User: How does a binder grip a protein surface where oily and aromatic side chains sit among charged ones? The target is a putative pterin-4-alpha-carbinolamine dehydratase, and the design is a 92-residue minibinder.

Target sequence: MTERLSDTARKTVLGPLLDNGWELLGDRDAMRKTFKFKDFTEAFGWMTRAAMFAEKWDHHPEWSNTYNTVVVTLTTHDVDGLSALDAKLARKMDGL

Starting binder: GDDDVKLKEIILKFSEKGIEATLIFKSGRKFKQKIKPSKKEKKKITDAFSDKKDPSKARKILRNILSKVLEDAKDGSIRTELPSGKIFNFKN

Expert: It has to cover the nonpolar groups without stranding charges away from water. This site is mostly helical, running from target F40 and F44 past M47, T48 and M52 to E55 and K56, beside a strand carrying W63 and N65. All structures and binding outcomes here are computed, not measured.

User: What consequence does the binder replacement I35R have for binding?

Expert: Binding is predicted to become weaker. I35, on the binder's third strand, nestles against target F40, F44 and M47. Arginine yields no reliable bound arrangement, plausibly because this oily patch offers its charge no partner.

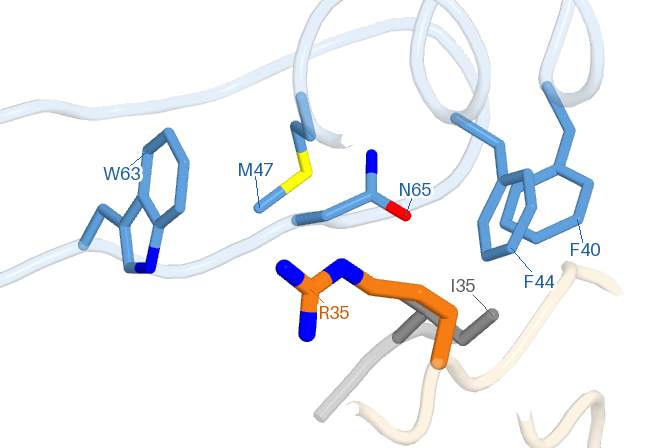
I35R beside target F40, F44 and M47, with the old side chain gray, the new one orange and target residues blue. In every panel, a dashed line is a polar contact in that particular model; the text goes by what most predictions agree on, which may be fewer bonds.

User: Is N64D expected to increase affinity?

Expert: No; little change is expected. N64, in the binder's second helix, only grazes target T41. The aspartate candidate's placement is uncertain, so contacts cannot explain much. The starting design remains the current lead.

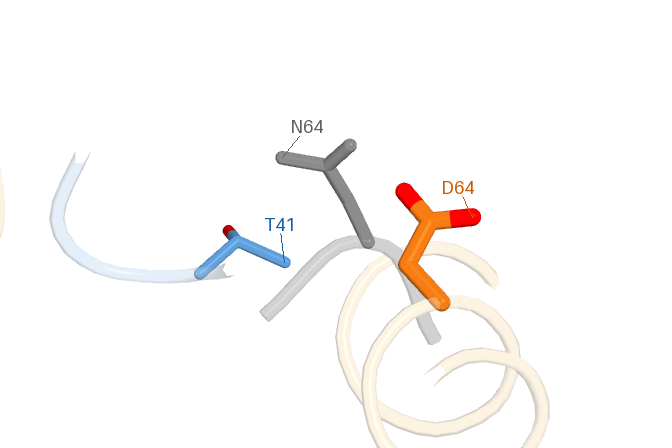
N64D near target T41, with the candidate laid onto the earlier design's pose.

User: Does L66F weaken or strengthen the association?

Expert: It strengthens it greatly, in the prediction. Leucine in the second helix hardly reaches target F44, whereas phenylalanine rests against both F44 and T48, probably filling space left empty. Binder I45 also meets target F40, and binder V69 meets target M52, although binder K68 approaches the like charge of target R49. This becomes the current lead.

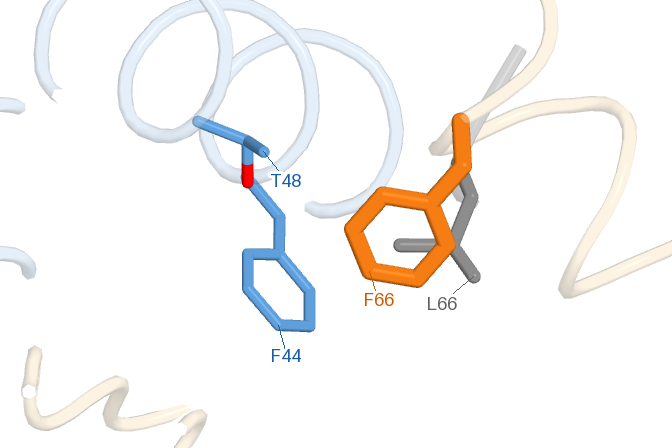
L66F beside target F44 and T48, with the old binder laid onto the new pose.

User: Tell me what R29A/F66I does to that lead's affinity.

Expert: It lowers predicted affinity. Alanine on the third strand still touches target E55, as arginine does, but isoleucine loses the ring's hold on target F44 and T48. That loss is a likely cause, though neither replacement is tested alone.

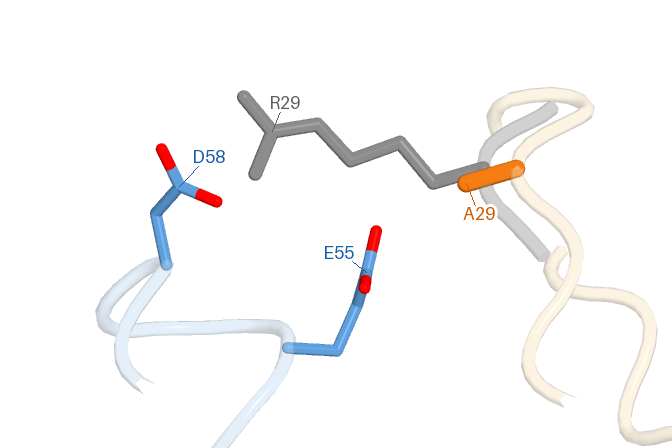
R29A beside target E55 and D58.

User: Would D2F/F25Y hurt how this binder sticks?

Expert: Yes, it's predicted to hurt. Binder loop position 2 trades a glancing touch on target K56 for contact with F53. On the second strand, tyrosine keeps target M52 but loses E55. Binder L12 and I35 also lose target F44 and M47 respectively, which may outweigh new contacts around the target's strand.

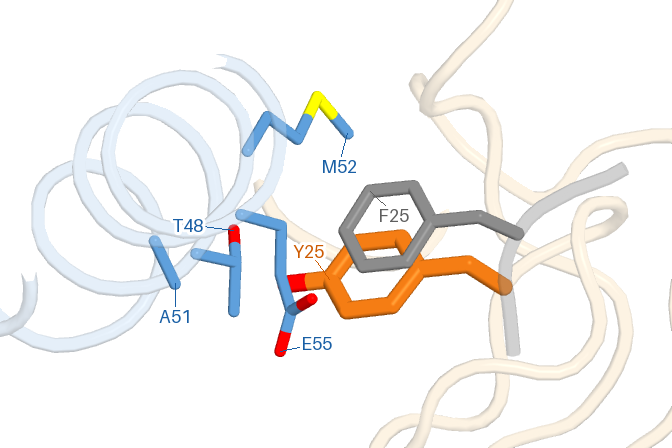
F25Y among target T48, A51, M52 and E55.

User: True or false: D2E/F25Y strengthens binding.

Expert: False; modelled binding gets much weaker, with no dependable pose. D2E keeps the charge at a position that scarcely reaches target K56. Suspicion falls on the shared F25Y, whose hydroxyl may fit poorly by target M52 and E55, but it is never isolated.

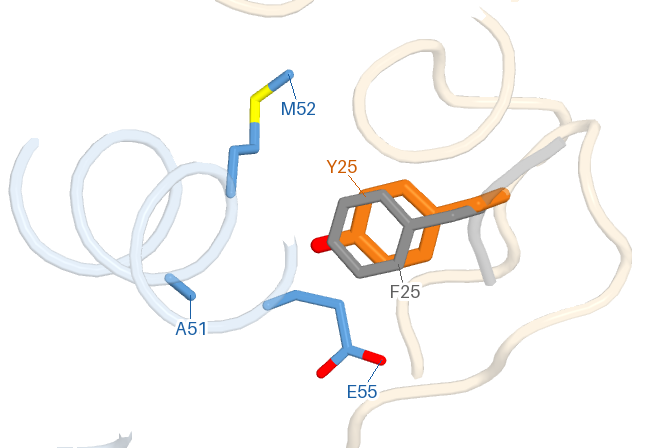
F25Y beside target A51, M52 and E55.

User: What does F25V/Q33S mean for binding?

Expert: Binding is predicted to become far weaker. In the current lead, F25 covers target M52 and E55, while Q33, on the third strand, touches target M47 and hydrogen-bonds to T48. Shortening both probably removes too much surface, and no convincing complex emerges.

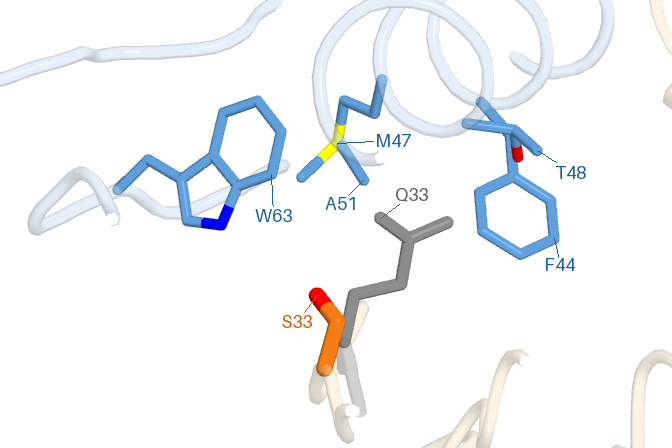
Q33S near target M47, T48 and W63.

User: Is Q33I/I65K expected to increase affinity?

Expert: No; a decrease is expected. Isoleucine at 33 contacts target M47 and W63 but cannot hydrogen-bond to T48. In the second helix, I65 lies against target T41 and F44, whereas lysine merely brushes T41. Either replacement could be responsible.

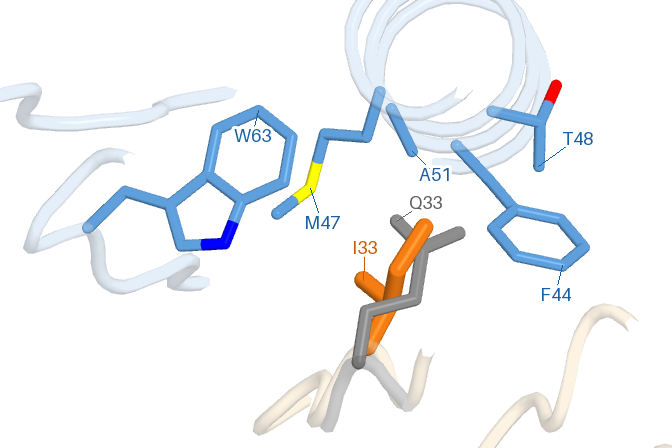
Q33I near target M47, T48 and W63.

User: Does L12Y/I35V weaken or strengthen the association?

Expert: It weakens the predicted association sharply, leaving no trustworthy pose. L12, on the first strand, shares target F44 with binder I35. Tyrosine may crowd that spot, while valine may fall short of target F40 and M47.

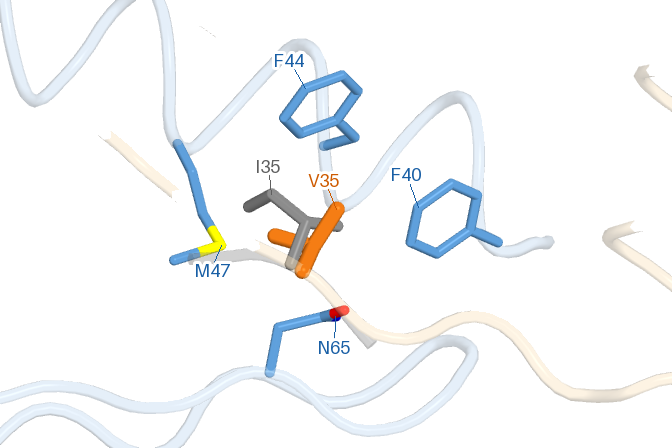
I35V beside target F40, F44 and M47.

User: Tell me what K36Q does to affinity.

Expert: It leaves computed affinity about the same. This third-strand position hydrogen-bonds to target N65 and Y67 through backbone contacts that survive the replacement, which likely explains the tolerance. The current lead keeps lysine.

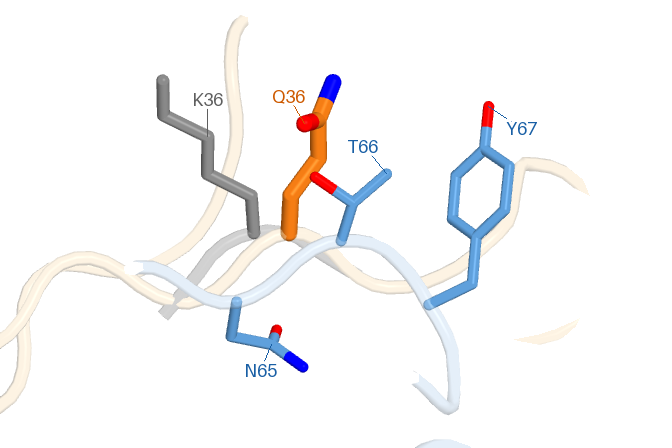
K36Q alongside target N65, T66 and Y67.

User: Would N64Q/I65S hurt binding?

Expert: Yes, it's predicted to. Binder position 64 still just skims target T41. Serine at 65 hydrogen-bonds to that threonine's backbone but gives up isoleucine's packing against target T41 and F44, apparently a poor exchange.

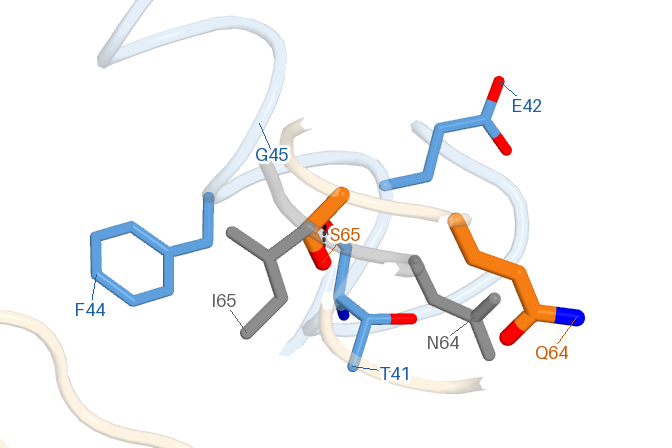
N64Q/I65S near target T41, E42, F44 and G45.

User: True or false: Q33M strengthens binding.

Expert: True, predicted binding improves greatly. Methionine keeps the contact with target M47 and replaces the hydrogen bond to T48 with close packing, while binder F31 gains target A54. A flexible nonpolar chain seems to suit this oily neighbourhood better than an amide, which is costly to strip of water. The current lead now carries Q33M/L66F.

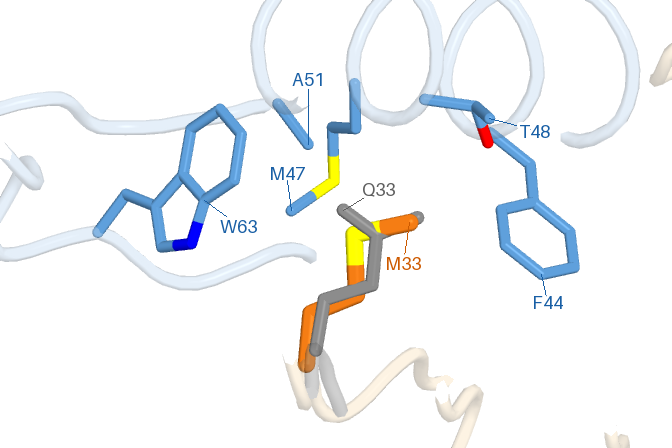
Q33M among target F44, M47, T48 and W63.

User: What consequence does I65L/F66L have?

Expert: Binding is expected to become much weaker. Leucine at 65 keeps target T41 and F44 and adds F40, but leucine at 66 loses T48. Binder I19 and I45 also let go of target F40. Undoing L66F probably accounts for much of this, given its effect alone.

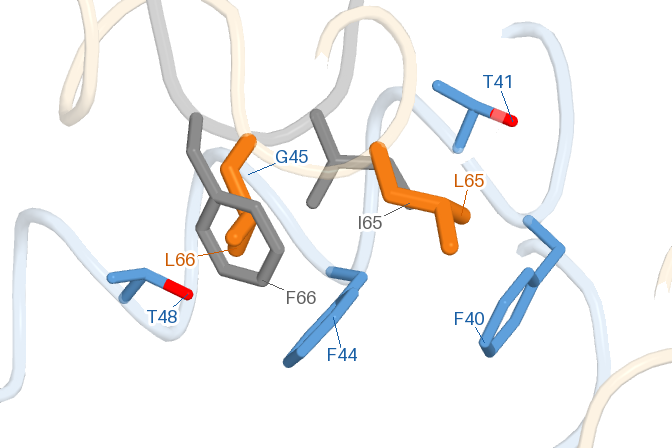
I65L/F66L beside target F40, T41, F44 and T48.

User: Is I35L/I45M expected to increase affinity?

Expert: Yes, an increase is expected. Leucine at 35 touches the same target residues as isoleucine: F40, F44, M47 and N65. Methionine, in the first helix, likewise keeps target F40, while binder E41 loses a hydrogen bond to that residue's backbone. These contacts don't explain the gain, though a subtly better fit is possible. Both replacements join the current lead.

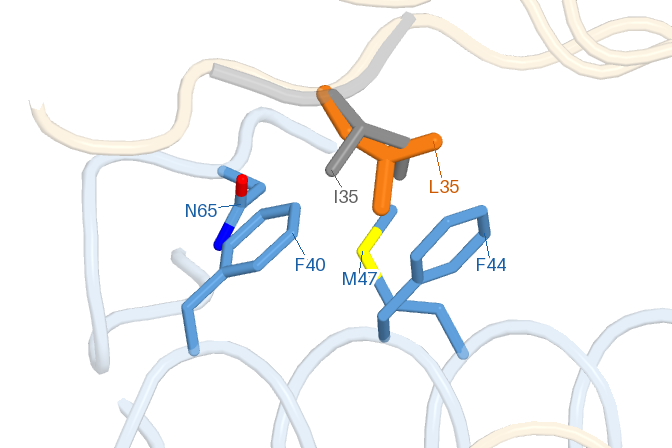
I35L beside target F40, F44, M47 and N65.

User: Does F25W/F66Y weaken or strengthen the association?

Expert: It weakens it greatly, as modelled. Tryptophan adds contact with target A51 and a hydrogen bond to E55, but tyrosine has no stable contact where phenylalanine meets target F44 and T48. Burying a hydroxyl there may be costly, and tryptophan's bulk could also contribute.

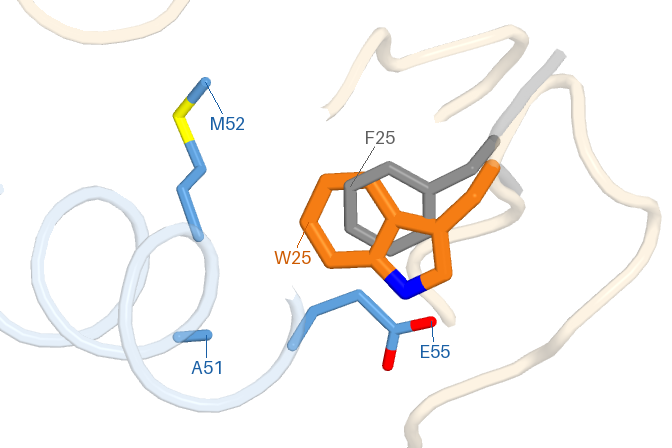
F25W beside target A51, M52 and E55.

User: Would F31V hurt how the binder sticks?

Expert: Yes, it's predicted to hurt. F31, on the third strand, spans target A51, A54, H60 and W63. Valine only grazes target A51, E55 and H60, and binder M33 loses target F44. The smaller side chain seems unable to bridge this patch.

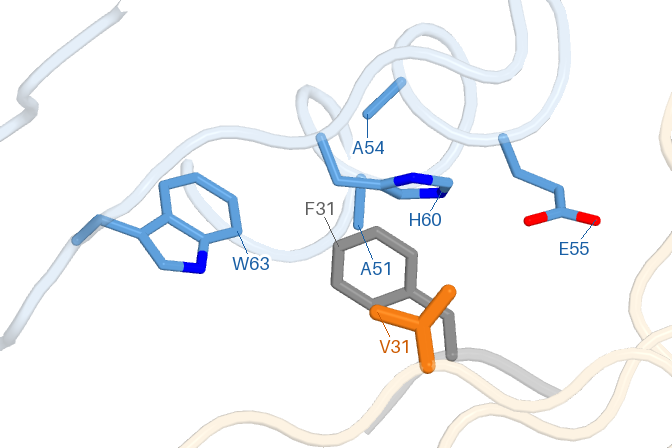
F31V among target A51, A54, H60 and W63.

User: Which candidate comes out best, and what does this target want?

Expert: The best carries Q33M/I35L/I45M/L66F. It has a confidently modelled interface and is predicted to bind far better than the start.

Final binder: GDDDVKLKEIILKFSEKGIEATLIFKSGRKFKMKLKPSKKEKKKMTDAFSDKKDPSKARKILRNIFSKVLEDAKDGSIRTELPSGKIFNFKN

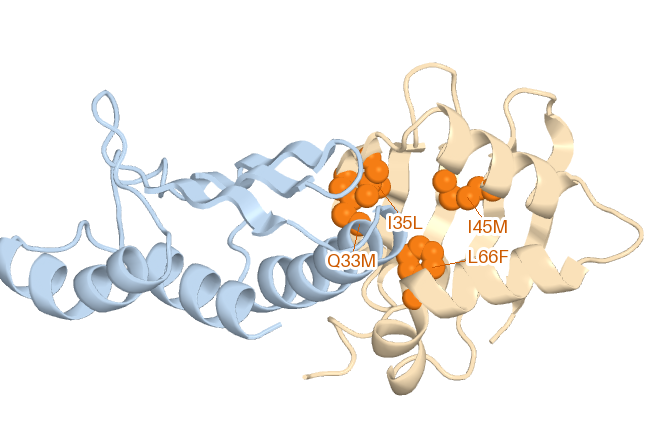
The final complex, with the target pale blue, the binder pale orange and the Q33M/I35L/I45M/L66F side chains as orange spheres.

The predictions favor close nonpolar cover of the target's helix. The clearest preferences are phenylalanine at binder position 66, against target F44 and T48, and methionine at 33, against target F44, M47, T48 and W63. Binder position 31 favors its aromatic ring over valine, and L35 with M45 is favored as a pair around target F40. Keeping binder F25, L12 and a nonpolar residue at 65 looks prudent, though that evidence comes from combined replacements.

Polar contacts sit at the edges: binder R29 pairs with target E55 and D58, and position 36 makes its backbone hydrogen bonds with either lysine or glutamine. The predictions argue against putting charge into the oily centre or shrinking the side chains that cover it and, less certainly, against adding hydroxyls to the binder's rings at 25 and 66.